Side-chain edits in a minibinder against a Pyrobaculum protein

The target is the Pyrobaculum protein annotated as "Conserved within P. aerophilum".

Target sequence: MRKYVILLGIGGVGKTTLVYRLAGIVNPPAPTKRPGIYRVFAKGEWYYILDVPGQYVNDIVDTVSRIIHIFFDRALLVYDLTRADTLYALYEIAEKLCLYHKCLSAAEIWVVGNKRDLAARLGVEHKPDLSKLNAQRYVKISAIYDPLERLMELLP

Starting minibinder sequence: MPSKDEVIEEIRRLRREALAAGGEEREAKEDIILAYELAAYGVDADWPGPYEGRYKRMSEAIFALPEDERREIARAAREARREIQR

Predicted structure:
Amino acid sequence: MRKYVILLGIGGVGKTTLVYRLAGIVNPPAPTKRPGIYRVFAKGEWYYILDVPGQYVNDIVDTVSRIIHIFFDRALLVYDLTRADTLYALYEIAEKLCLYHKCLSAAEIWVVGNKRDLAARLGVEHKPDLSKLNAQRYVKISAIYDPLERLMELLP
Amino acid sequence: MPSKDEVIEEIRRLRREALAAGGEEREAKEDIILAYELAAYGVDADWPGPYEGRYKRMSEAIFALPEDERREIARAAREARREIQR
């Protein structure tokens, strides 16, 4: 049985870069405003990765409401380590998911702080409150520079 | 345009073909069934890969069906995928 991973977070946090790295997409098509569904082979297994786009929290939550019948093994809540607004967007997403979708309680929830390379260069890093996100783990990455083997550890 | 029953029969045929096949053919048919399931949820998603032509047209037709019919399609698709992955 294939495993299901959902990527959540507002635009500009590097979700699409992460999924393209994991899917082996070298020459990506022009971006769309539609959810992306990606087959990814990693660690000897096949995964479906659902990349949910949106500049606004309500658009993201609306997409989740349509696909709630898919049981996700993992939800990756992605923010930009250098931008507090992207972390606060995750808190709002999590609050609304608890309000409408039982906090995605069937999924294991991880928080992903992206752009570790930029955070190091700027000396800026916003740390999440995992309890507000109902998250079991926090991982910092660089979707651009981390080796693929490292990024594959985000998959269950 | 295809009816609910025609879509469900397509899903059942894809399941039968996938169960008789192995490897890439089985996976491709499972992927098509998942695409129909997501269309039944009303998700207009990008699918990288070979989901062109009639499969894309079928997914678009599913979007146009009433919600109660789409729920039946989604249930049939979920059941078919579980059997293929067993």

All structures and changes in binding described here are predictions, not measurements.

Under Q85R, predicted affinity holds about steady against the starting design, which remains the current lead. Gln85, in the binder's fourth helix, rests against target Met1. Arginine gives up that contact and lies near the like-charged target Arg2, while binder Tyr41 loses target Ile70 and binder Asp44 loses its salt bridge to target Arg34. These changes appear to cost little.

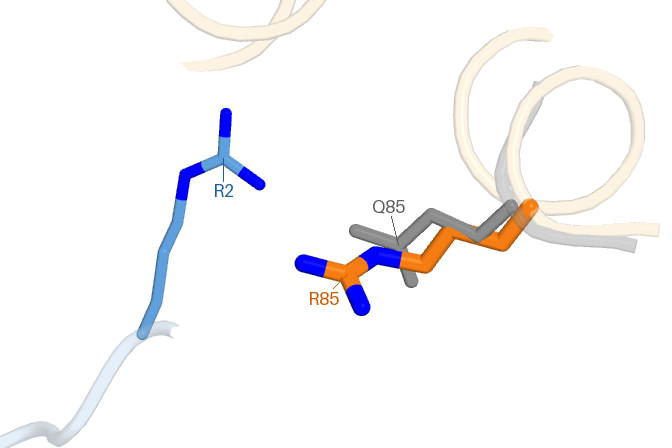
Q85R beside target Arg2, with the old binder laid onto the new pose, the old side chain in gray, the new one in orange and the target in blue. Each close-up shows one of several predicted models, with close polar atoms joined by dashes; the discussion ignores those that don't recur across predictions.

The second trial, W47F, brings no clear change in computed binding and is not kept. Tryptophan and phenylalanine both lean on target Ile37 from this binder loop, so the smaller ring seems an adequate substitute, although binder Leu34 loses touch with target Tyr4.

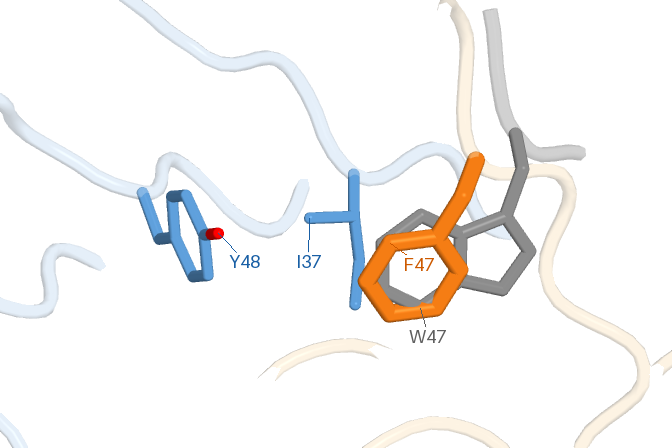
W47F with target Ile37 and Tyr48.

For V43F, the predicted verdict is steady binding. The binder's loop residue Val43 touches target Pro35 and Arg66, whereas phenylalanine reaches Pro35, Ile37, Leu50, Thr63 and Ile67 in a shifted pose. Binder Glu37 gains a hydrogen bond to target His69, and binder Asp44 gains backbone hydrogen bonds to target Pro35 and Ile37. However, the Asp44 salt bridge breaks, and binder Tyr41 and Trp47 part from target Ile70 and Ile37, respectively. Gains and losses plausibly cancel, and valine stays.

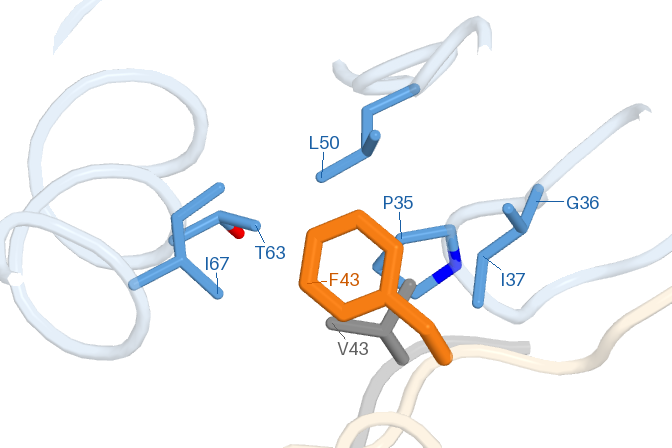
V43F among target Pro35, Ile37, Leu50, Thr63 and Ile67, with the old binder laid onto the new pose.

Following A45V, the complex shows essentially unchanged binding in the prediction. Ala45, on the binder's strand, meets target Pro35 and Ile37, while valine meets only Ile37. The extra nonpolar bulk finds no new partner, and the edit is set aside.

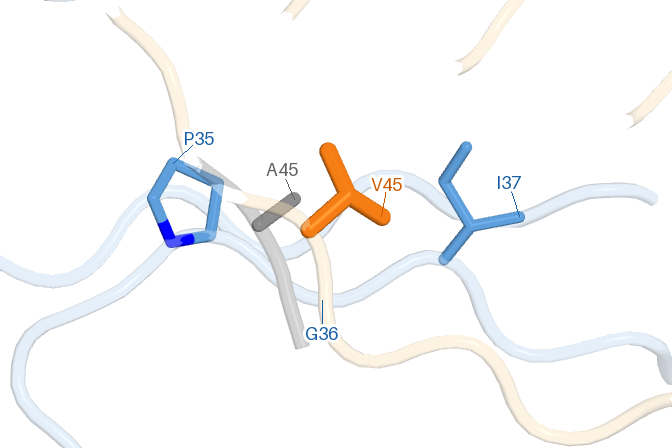
A45V with target Pro35, Gly36 and Ile37.

Consider A45E at the same position. Relative to the current lead, expected affinity is lowered. The variant cannot be placed reliably on the target, so its contacts are unknown. A likely difficulty is that a carboxylate is poorly solvated beside target Pro35 and Ile37, the nonpolar neighbours of the alanine.

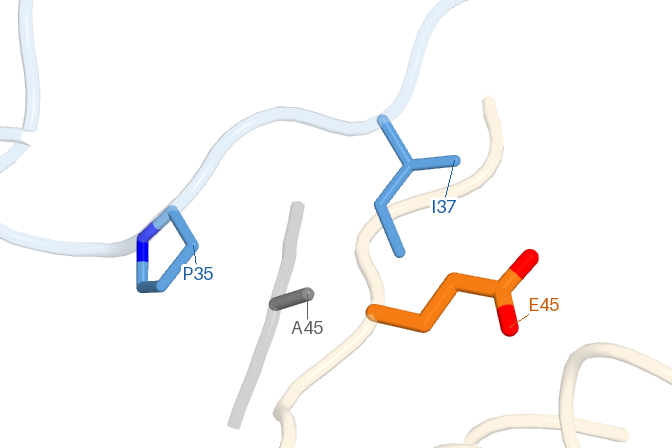
A45E near target Pro35 and Ile37, with the variant laid onto the earlier design's pose.

Under V43D, predicted affinity falls steeply, and no dependable binding geometry emerges. Valine's contact with target Arg66 might seem to invite an acid, but valine also lies against target Pro35, and phenylalanine found mostly hydrophobic neighbours here. Burying a charge probably costs more than pairing with the arginine could return.

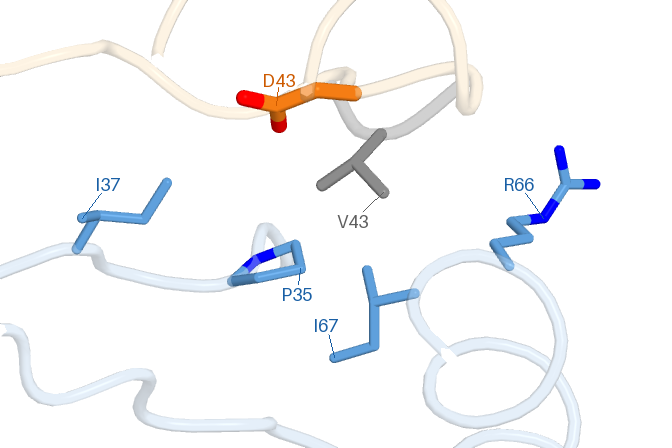
V43D near target Pro35, Ile37, Arg66 and Ile67, with the variant laid onto the earlier design's pose.

The next trial, V43K, is a large regression from the current lead in computed binding. Valine's contacts with target Pro35 and Arg66 again give way to an uncertain pose. Since both charges fare badly and phenylalanine is tolerated, the site appears to need a nonpolar side chain. The starting design still leads.

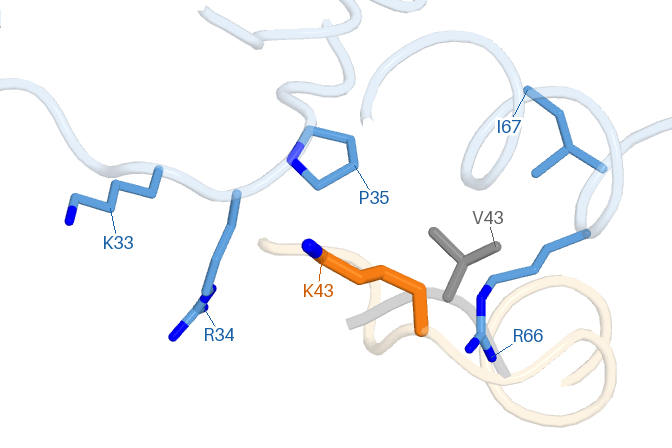
V43K near target Lys33, Arg34, Pro35, Arg66 and Ile67, with the variant laid onto the earlier design's pose.

For L38M, the verdict is greatly improved predicted binding, and this variant becomes the current lead. Leu38, in the binder's second helix, touches target Ile37; methionine keeps that contact and extends to target Ile70. Its longer, unbranched chain seems better able to span the hydrophobic surface between them. Nearby, binder Val43 settles against target Gly36 and Ile37, and binder Asp44 exchanges its packing and salt bridge with target Arg34 for a backbone hydrogen bond to target Pro35. Some of the benefit may come from this closer seating along the target's strand.

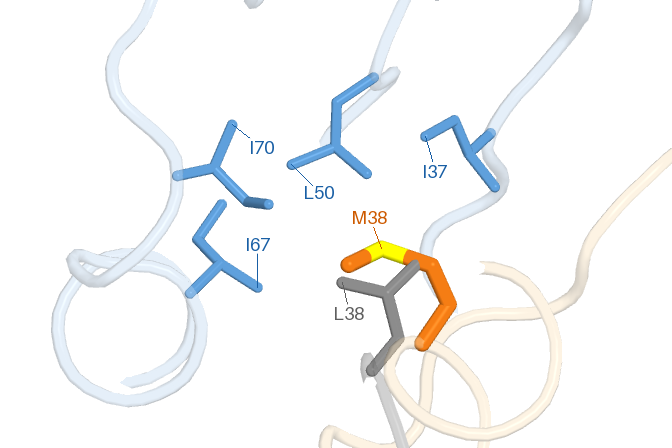
L38M with target Ile37, Leu50, Ile67 and Ile70.

Following A45P, the modelled complex shows impaired binding, and alanine is retained. In the current lead Ala45 only grazes target Ile37, as does proline, so the contacts do not explain the loss. Proline lacks an amide hydrogen and restricts the backbone, which may suit the binder's strand poorly.

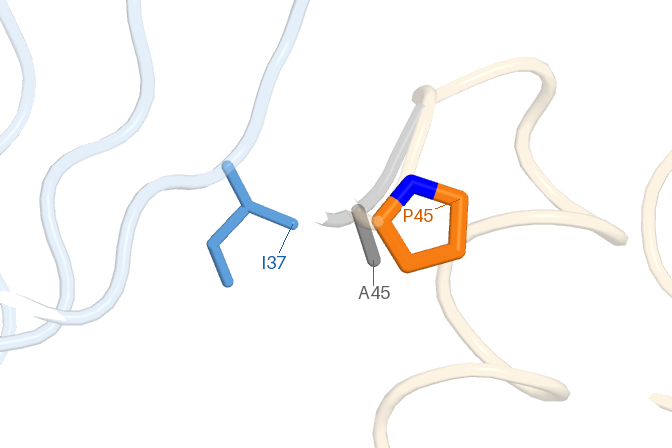
A45P beside target Ile37.

Consider Y41Q, in the binder's second helix. Predicted affinity is lower than that of the current lead, so tyrosine stays. Tyr41 lies across target Arg66, Ile67 and His69 and makes a backbone hydrogen bond to Arg66. Glutamine preserves the Arg66 contacts and adds a hydrogen bond to that residue's backbone, but leaves Ile67 and His69. The added bond apparently cannot replace the broad face of the ring.

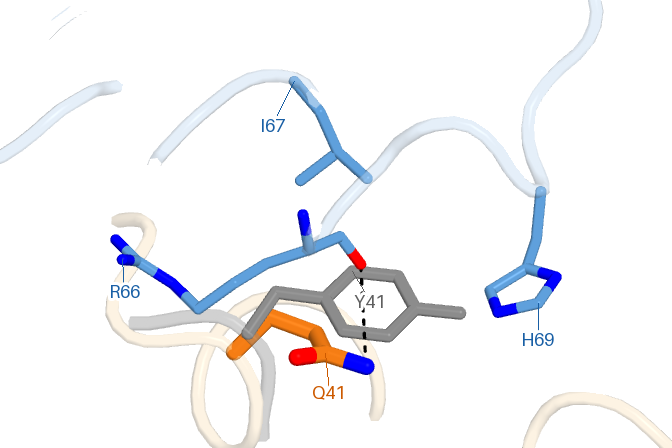
Y41Q with target Arg66, Ile67 and His69.

Under D31V, computed affinity drops sharply, and the edit is discarded. Asp31, also in the binder's second helix, forms salt bridges with target Arg2 and Arg39 and both touches and hydrogen-bonds to target Tyr48. Valine offers neither charge nor a side-chain hydrogen-bond acceptor, and the variant has no trustworthy pose. This suggests that the aspartate anchors the helix to a basic patch on the target.

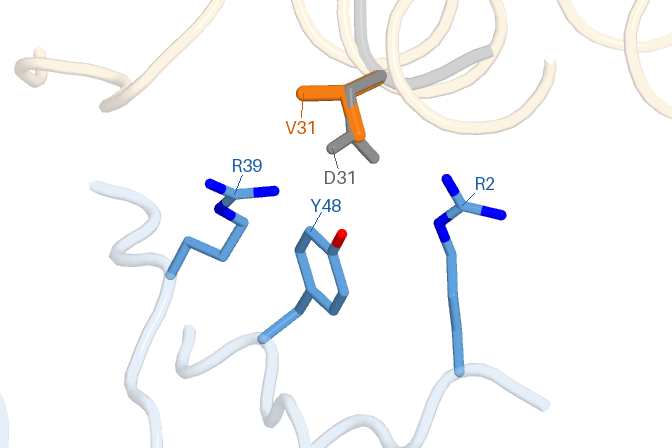
D31V near target Arg2, Arg39 and Tyr48, with the variant laid onto the earlier design's pose.

W47F, now tried alongside Met38, is a predicted improvement and is carried into the current lead. In this background Trp47 contacts target Ile37, Arg39 and Tyr48. Phenylalanine keeps these and adds target Tyr38, while binder Asp46 gains a backbone hydrogen bond with target Arg39. The smaller ring may let the binder and target strands pair further along their length. The same edit was neutral before L38M, so its value appears to depend on how the neighbouring interface is seated.

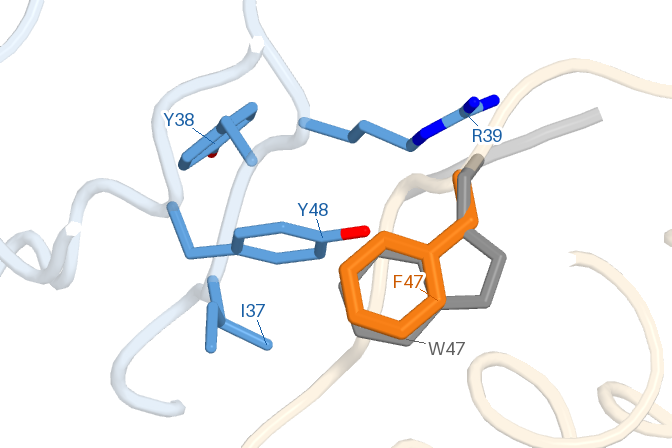
W47F with target Ile37, Tyr38, Arg39 and Tyr48.

For D44W, the computed verdict is steady binding, and the current lead stands. Both residues pair with target Pro35 and Ile37 through backbone hydrogen bonds. Tolerance of so different a side chain suggests that this position on the binder's strand contributes mainly through its main chain.

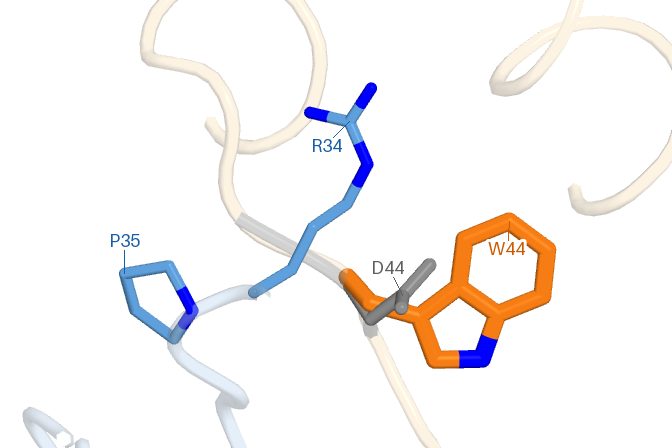
D44W with target Arg34 and Pro35.

Following R78L, the complex is predicted to bind less well, so arginine is kept. Arg78 reaches from the binder's fourth helix to target His69, whereas leucine makes no lasting contact with the target. Binder Tyr41 gains a hydrogen bond to His69 and contact with target Ile70 but no longer packs against target Arg66, and binder Arg81 gains a hydrogen bond to target Tyr4. These adjustments seem not to compensate for losing arginine's reach.

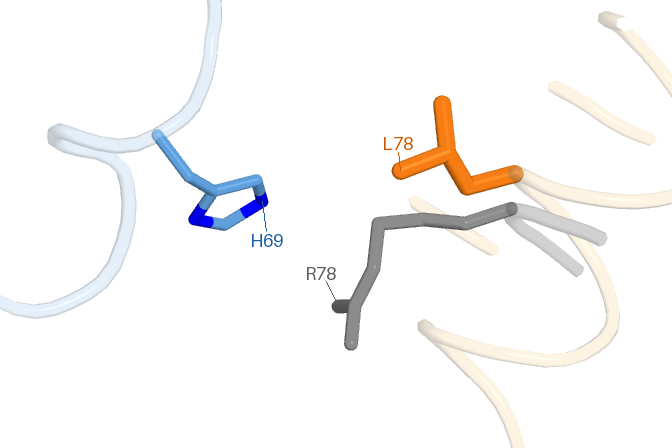
R78L beside target His69.

Consider F47H. Expected affinity is lowered far below that of the current lead, which keeps phenylalanine. Histidine holds on to target Tyr38 but loses Ile37, Arg39 and Tyr48. Binder Asp46 also loses its contact with Tyr38 and its backbone hydrogen bond to Arg39. A smaller, more polar ring probably cannot fill the site that tryptophan and phenylalanine occupy, and the adjacent strand pairing suffers with it.

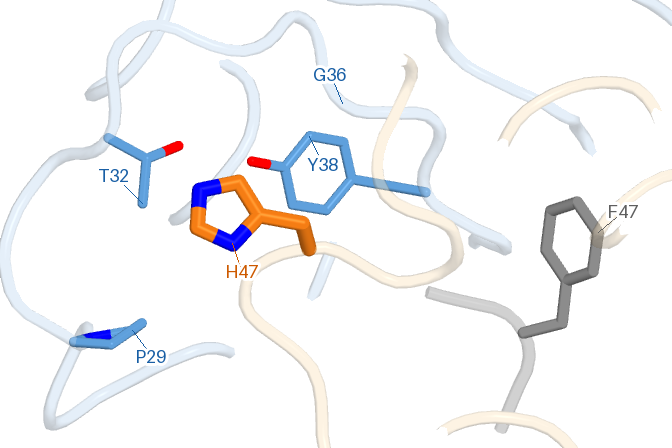
F47H with target Pro29, Thr32, Gly36 and Tyr38, with the old binder laid onto the new pose.

Under D46H, predicted affinity goes up, and the variant becomes the current lead. On the binder's strand, both aspartate and histidine make backbone hydrogen bonds with target Ile37 and Arg39 and rest against target Tyr38, so the contacts alone do not account for the gain. An imidazole ring may be a better neighbour for the tyrosine than a carboxylate, and cheaper to withdraw from water.

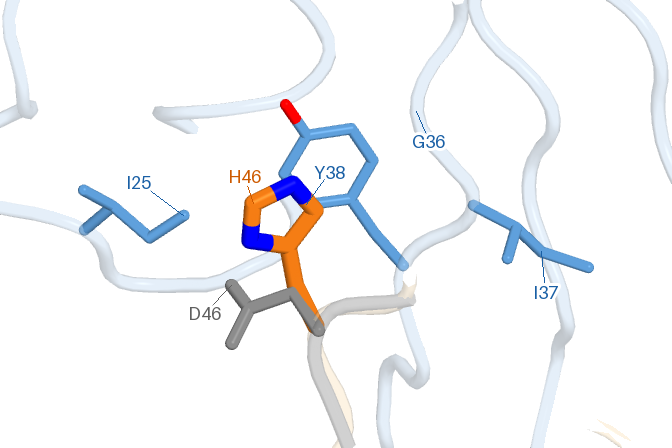
D46H with target Ile25, Gly36, Ile37 and Tyr38.

The trial of E30D gives no appreciable change from the current lead in modelled binding, and glutamate stays. From the binder's second helix, either acid touches target Arg2 and forms a salt bridge with it. The flexible arginine presumably accommodates the difference in length.

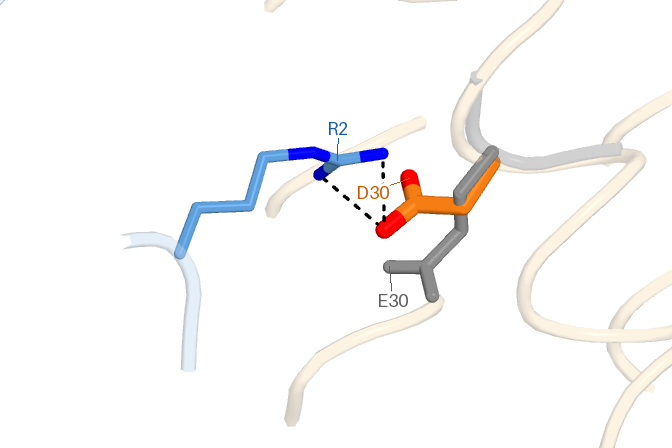
E30D beside target Arg2.

The best design of the series carries L38M, D46H and W47F. Its interface is modelled with confidence, and its predicted binding is far better than that of the starting design.

Final sequence: MPSKDEVIEEIRRLRREALAAGGEEREAKEDIILAYEMAAYGVDAHFPGPYEGRYKRMSEAIFALPEDERREIARAAREARREIQR

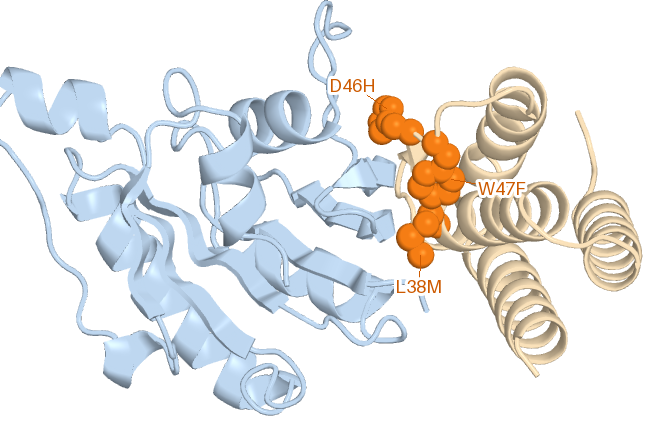
The whole final complex, with the target in pale blue, the binder in pale orange and the side chains that differ from the start as orange spheres.

Against this target, the predictions favor a binder that covers the hydrophobic surface around target Ile37 and pairs with the strand that carries it. On the binder, this means methionine at position 38 to reach target Ile70, a nonpolar residue at 43, and a hydrophobic aromatic ring at 47, preferably phenylalanine once Met38 is present. Binder positions 44 and 46 supply backbone hydrogen bonds to target Pro35, Ile37 and Arg39. The side chain seems to matter little at 44, while histidine is preferred to aspartate at 46. Binder Tyr41 and Arg78 provide a broad ring and a long side chain beside target His69.

The predictions also favor acids facing the target's arginines, above all binder Asp31 against target Arg2 and Arg39, with either acid serving at binder position 30. They disfavor a charge of either sign at binder position 43, glutamate or proline at 45, histidine at 47, glutamine at 41, leucine at 78, and valine in place of the carboxylate at 31.